Target, a DUF4440 domain-containing protein from Actinomycetes: MSDNTADTLLKELFDLEHRGWEAISSANADFYREMVTDDTVVVEHDGVGTGQDLVAEIEANDSPFVGFTLENPKLVRITDDSAVLTYRATAEVTGRDMVYRLYMTSVYARRDGAWRLLFHQQTPVSS

Starting nanobody, numbered sequentially rather than by an antibody scheme: QVQLQESGGGLVQPGGSLRLSCAASGFTFSLDEMSWVRQAPGEGREWVSSISPDGAEIYYADSVKGRFTIARDNVKNTLYLLMDSLKSDDTAVYYCARITLRSYRLKISWGQGTQVTVSS

All structures and binding effects described here were computed, and none was measured.

## Variant 1: E57Y, S103M

Relative to the starting baseline, E57Y with S103M made the nanobody a poorer predicted binder. In CDR2, binder Glu57 had only grazed target Ser127, while Ser103 in CDR3 had hydrogen-bonded to target Glu44 and His120. The variant could not be placed reliably on the target, so contacts offered no explanation. Neither edit was kept.

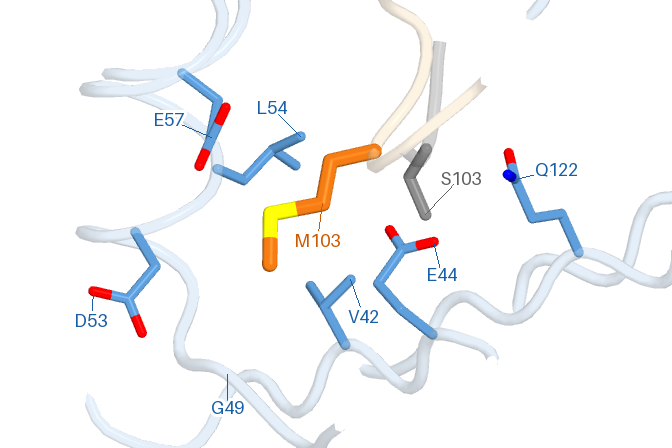
S103M near target Val42, Glu44, Leu54 and Glu57, with the old side chain gray, the new one orange and target residues blue. Here and below, any dashes link polar atoms that lie close in one sampled model; only those that persist from model to model count as bonds in the text.

## Variant 2: Y59K

When the binder took on Y59K, the computed result was essentially no change in binding. Lysine at this CDR2 position rested against target Met98 as tyrosine had, suggesting that its hydrocarbon stem could stand in for the ring. The baseline kept Tyr59.

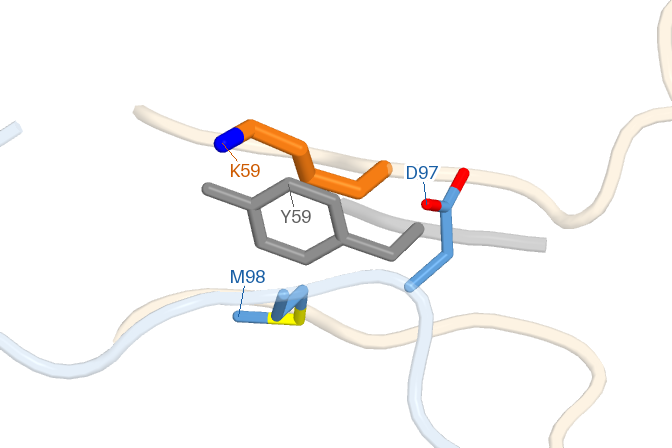
Y59K beside target Asp97 and Met98.

## Variant 3: S103M

Looked at S103M alone. Predicted call: greatly enhanced binding. Serine's side-chain hydrogen bonds to target Glu44 and His120 disappeared, but the backbone bond to Glu44 survived, and methionine packed against target Val42, Glu44, Gly49, Asp53, Leu54 and Glu57. Covering this surface with a long, nonpolar side chain apparently outweighed the lost bonds. S103M entered the baseline, and its result pointed to E57Y as the liability in variant 1.

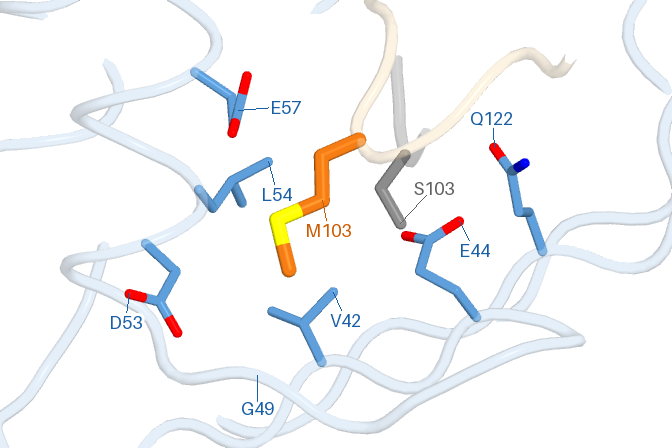
S103M among target Val42, Glu44, Gly49, Asp53, Leu54 and Glu57.

## Variant 4: Y59W, R102K, R105G

Tried Y59W, R102K and R105G together; binding rose, per model. Binder Trp59 stayed on target Met98. In CDR3, Lys102 preserved the salt bridge to target Asp46 and made a backbone hydrogen bond to target Gln122. Binder Gly105 gave up arginine's salt bridge to target Glu57 and merely brushed the target's Ser63–Phe65 loop.

The pose shifted, bringing binder Ser35 and Trp47 onto target Arg96. Glycine's flexibility may have let CDR3 settle differently, though no edit was isolated. All three were carried forward.

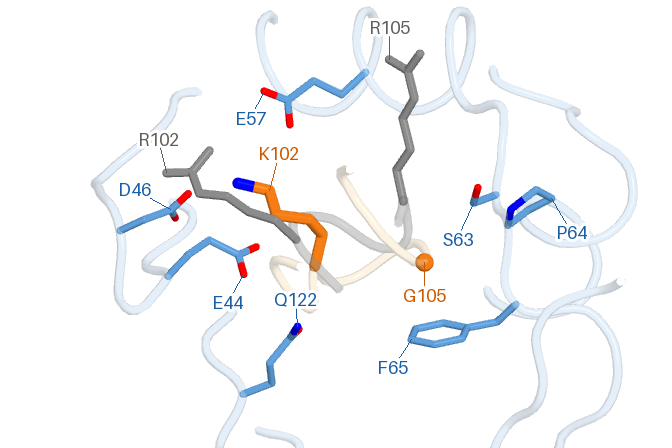
R102K and R105G with target Glu44, Asp46, Glu57, Ser63, Phe65 and Gln122.

## Variant 5: T100S

Compared with the baseline, T100S left the nanobody a poorer binder in the model. Thr100 in CDR3 had leaned on target His45; serine exchanged that contact for a hydrogen bond to target Asp46. Since serine lacks only threonine's methyl group, packing seemed to matter more here than an added polar bond. The edit was dropped.

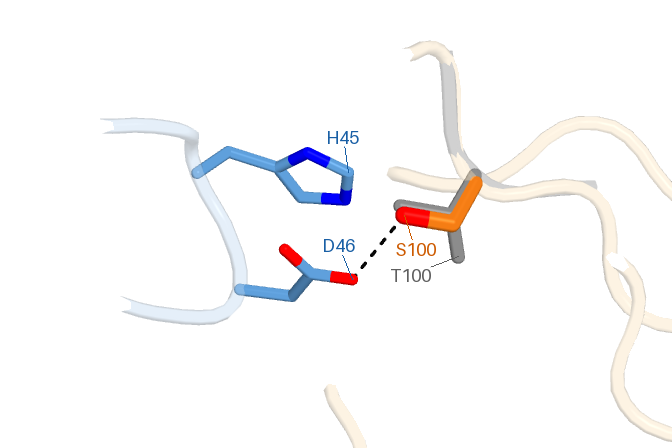
T100S next to target His45 and Asp46.

## Variant 6: T100V, L101V

Giving the binder T100V and L101V brought a predicted improvement in binding. Val100, with a methyl in place of threonine's hydroxyl, lay against both His45 and Asp46 of the target. Binder Val101 lost leucine's reach to target Phe65 and Pro124 but held target Tyr100, Leu102 and the backbone bond to Gln122. Binder Lys107 also gained a salt bridge to target Asp46.

Valine favors an extended backbone, which may have suited this stretch beside the target's strands. The two contributions could not be separated, and both edits joined the baseline.

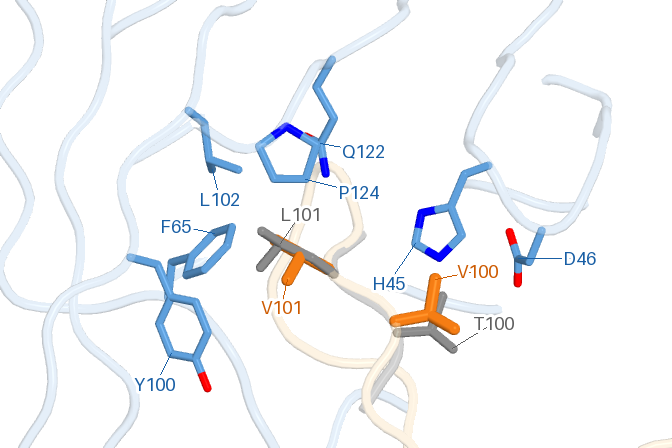
T100V and L101V with target His45, Asp46, Phe65, Tyr100, Leu102 and Gln122.

## Variant 7: S50A

Examined S50A, and the prediction was reduced binding. Ser50 in CDR2 had hydrogen-bonded to target Arg96 and touched Met98, whereas alanine hardly reached either. Binder Ser35 also lost its bond to target Arg96, so the missing hydroxyl probably belonged to a polar network around that arginine. Ser50 stayed.

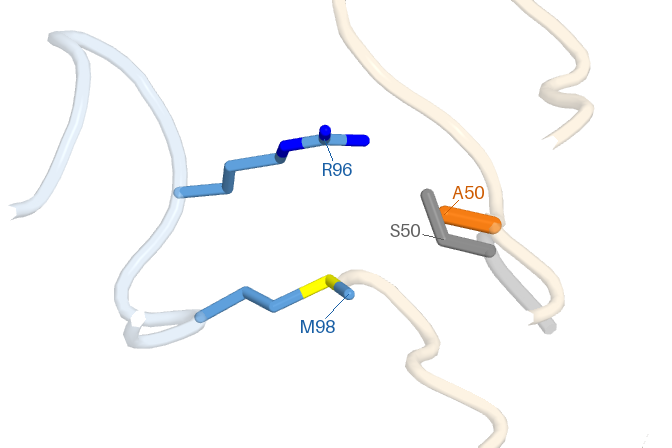
S50A beside target Arg96 and Met98.

## Variant 8: W59M, M103L, Y104M

Tried W59M, M103L and Y104M; modelled binding dropped sharply. Binder Met59 still met target Met98, and Leu103 kept target Leu54 and His120 while trading Tyr32 for Ile24. In CDR3, Met104 retained its backbone bonds but lost tyrosine's packing against target Ile24, Leu54 and Ile58, along with the hydrogen bond to target Glu57. Uncovering that hydrophobic helical surface was a plausible cause, although the other edits may have contributed. None was kept.

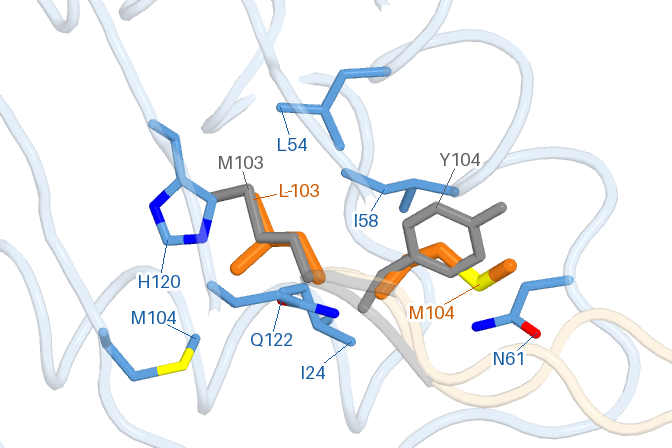
Y104M and M103L among target Ile24, Leu54, Ile58, Asn61 and His120.

## Variant 9: E33R, L106M

Against the baseline, E33R with L106M gave a far poorer predicted binder. Glu33 in CDR1 had formed a salt bridge with target Arg96 and a hydrogen bond with target Tyr100. Arginine made neither, and binder Ser35 and Ser50 also let go of Arg96. In CDR3, Leu106 had contacted target Ser63, Val93, Arg96 and Tyr100; methionine kept only Val93. Either the charge reversal or the thinner packing could have been costly, and both edits were discarded.

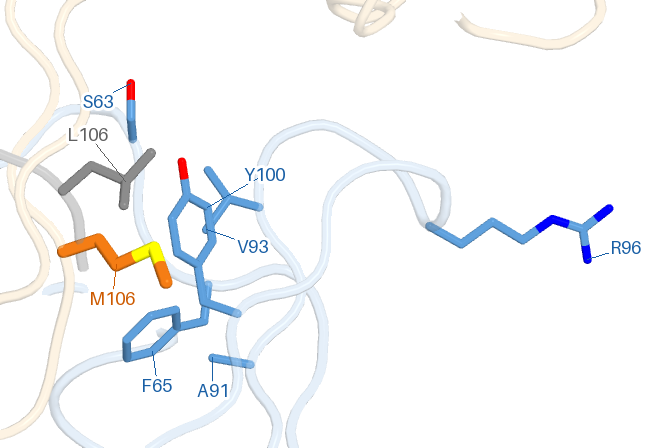
L106M near target Ser63, Val93, Arg96 and Tyr100.

## Variant 10: K102H

With K102H in the binder, computed binding came out about the same. Lysine's salt bridges to target Glu44 and Asp46 and its backbone bond to Gln122 were lost, but histidine still lay against Glu44 and hydrogen-bonded to Asp46. A polar partner appeared sufficient for this acidic pair, even without a full positive charge. The baseline retained Lys102.

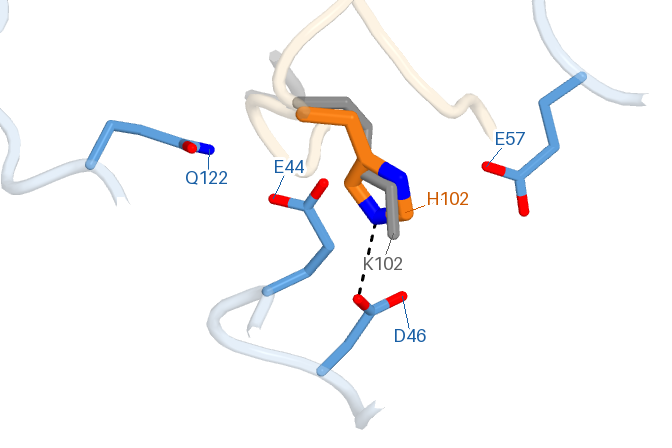
K102H with target Glu44, Asp46, Glu57 and Gln122.

## Variant 11: W59Y, V101A, K102R

Looked at W59Y, V101A and K102R together. Predicted call: reduced binding. Binder Tyr59 remained on target Met98. Ala101 kept the backbone bond to target Gln122 but no longer reached Tyr100 or Leu102. Binder Arg102 bridged to target Asp46 and Glu57, while Met103 lost its backbone bond to target Glu44. Alanine may have left its site underfilled, though it was not tested alone. The baseline stood.

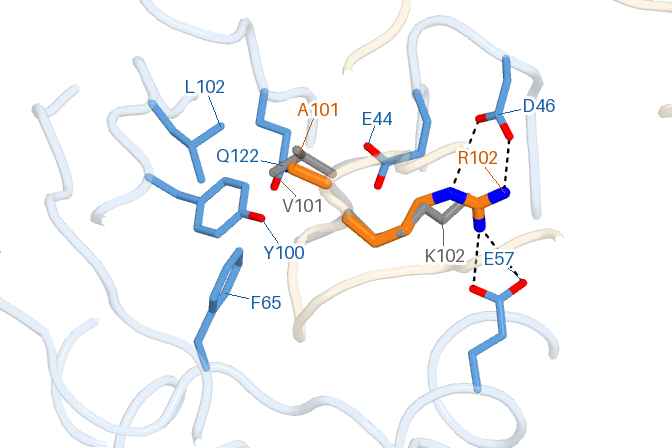
K102R and V101A with target Glu44, Asp46, Glu57, Tyr100 and Leu102.

## Variant 12: V101L, M103S, G105R

Tried V101L, M103S and G105R, all returns to starting residues; binding fell steeply, per model. Binder Leu101 regained target Phe65, and Arg105 formed salt bridges with target Glu44 and Glu57. Binder Ser103 recovered its hydrogen bonds but gave up methionine's packing against target Tyr32 and Leu54. As in variant 3, polar bonds seemed a poor substitute for nonpolar bulk at 103, although the other reversions may have shared the blame. None was adopted.

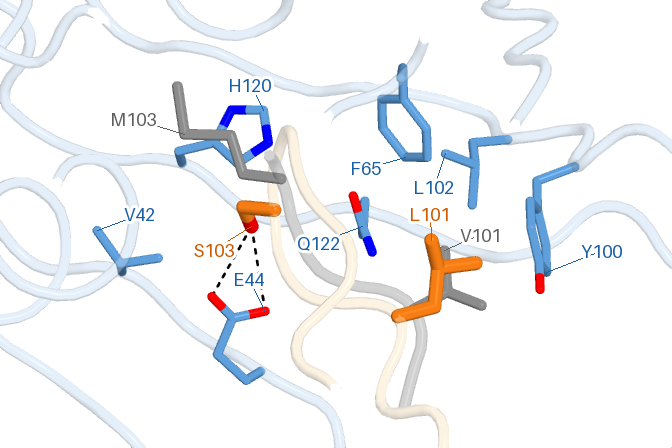
M103S and V101L with target Glu44, Phe65, Tyr100, Leu102 and His120.

## Variant 13: E33Y, V101W

Relative to the baseline, E33Y and V101W made the nanobody a much weaker binder in the model. Binder Tyr33 touched target Met98 and Tyr100 but could not replace the salt bridge to Arg96. Binder Trp101 left target Leu102 and spread across Phe65, Ala91, Val93, Met98 and Tyr100. The lost acid echoed variant 9, though the bulky indole might also have disturbed the fit. Both edits were set aside.

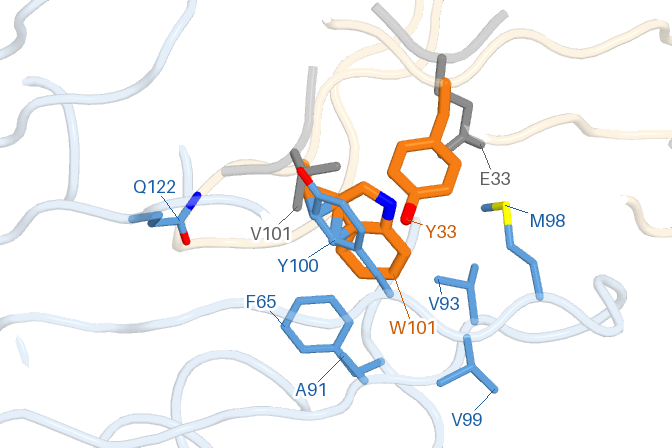
V101W and E33Y among target Phe65, Ala91, Val93, Met98 and Tyr100.

## Variant 14: R98T, K102R, L106M

When the binder took on R98T, K102R and L106M, the result was a large predicted loss of binding. Arg98 in CDR3 had only skimmed target Asp46, and threonine found no lasting contact. Binder Arg102 kept the salt bridge to target Asp46 but lost the one to Glu44 and the backbone bond to Gln122. Binder Met106 no longer packed against target Ser63 or Arg96. These losses may have added up, but the contacts singled out no cause. The baseline was unchanged.

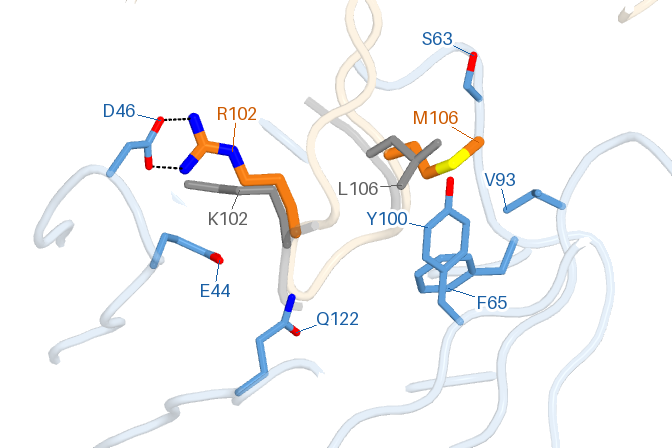
L106M and K102R with target Glu44, Asp46, Ser63, Val93, Tyr100 and Gln122.

## Variant 15: S50D

Examined S50D, and the prediction was strongly reduced binding. Aspartate turned serine's hydrogen bond with target Arg96 into a salt bridge but lost contact with target Met98. Binder framework residue Trp47 also came away from target Asp97 and Met98. With binder Glu33 already paired to that arginine, a second carboxylate may have cost more to bury than it returned. Ser50 was retained.

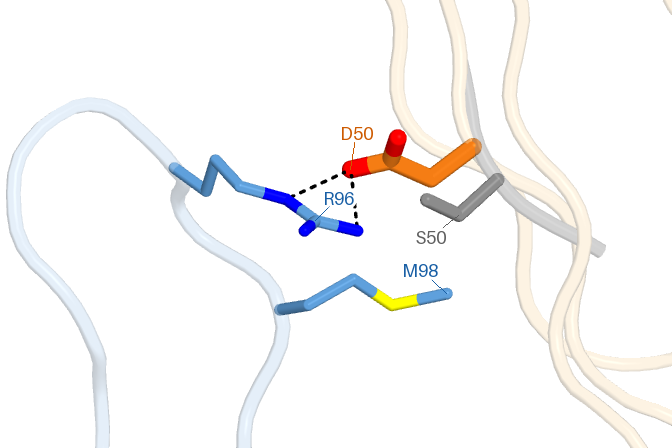
S50D beside target Arg96 and Met98.

## Variant 16: I99L, Y104L

Tried I99L with Y104L; computed binding dropped heavily. Ile99 in CDR3 had made only glancing contact with target Arg96 and Tyr100, whereas binder Tyr104 had covered target Ile24, Leu54, Glu57, Ile58 and Asn61. No dependable complex emerged, so new contacts could not be read. A need for the tyrosine would fit variant 8, but an effect of I99L on loop shape remained possible. Neither edit was kept.

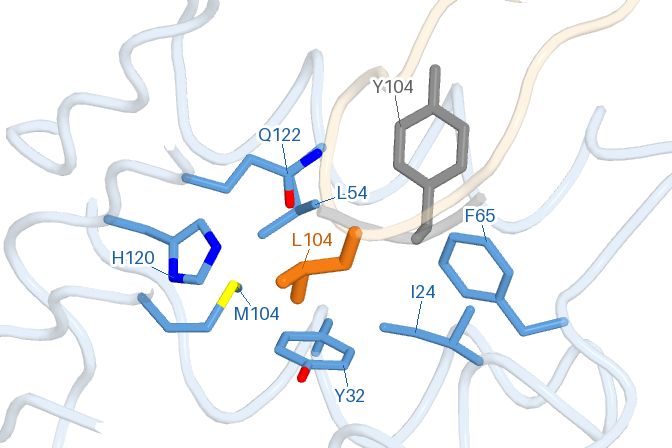
Y104L near target Ile24, Tyr32, Leu54, Phe65 and His120.

## The resulting design

The best design was variant 6, carrying Y59W, T100V, L101V, R102K, S103M and R105G. It was predicted to bind far better than the start, with a confidently modelled interface.

Its sequence: QVQLQESGGGLVQPGGSLRLSCAASGFTFSLDEMSWVRQAPGEGREWVSSISPDGAEIWYADSVKGRFTIARDNVKNTLYLLMDSLKSDDTAVYYCARIVVKMYGLKISWGQGTQVTVSS

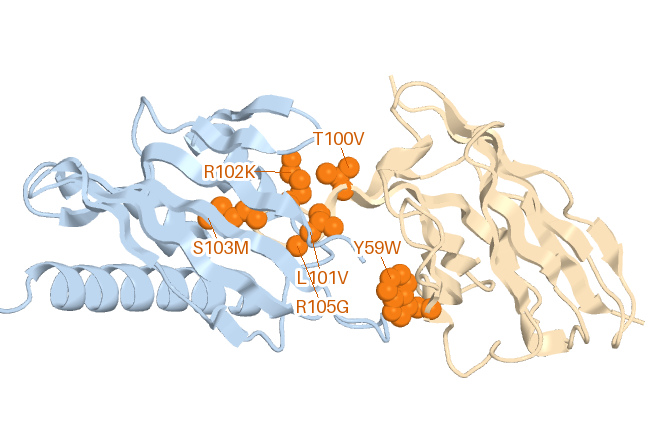
The whole final complex, with the target pale blue, the binder pale orange and side chains that differ from the start as orange spheres.

## What the target wants

The predictions favored a largely nonpolar CDR3 held by backbone hydrogen bonds to target Glu44, Gln122 and the Asn61–Phe65 loop. The clearest gain came from methionine at binder 103, which ended against target Tyr32, Leu54 and His120. Compact valines suited 100, beside target His45, and 101, against target Tyr100 and Leu102. The favored design also had Tyr104 on the target's hydrophobic helices, a flexible Gly105, and Leu106 against target Val93 and Tyr100, although these three positions and 101 were only ever edited in combination.

Around target Arg96, the models favored an acid at binder 33 and small hydroxyl side chains at 35 and 50, with Trp47 packed alongside. Two positions looked more tolerant: binder 102 accepted lysine or histidine opposite target Glu44 and Asp46, and several large side chains at 59 could rest on target Met98.

The predictions argued against serine at 100 or 103, alanine or aspartate at 50, and probably tyrosine at binder 57. Combined edits also cautioned against replacing binder Glu33, Tyr104 or Leu106, or making 101 very small or very large. Extra hydrogen bonds and salt bridges generally did not improve predicted binding when they came at the expense of packing.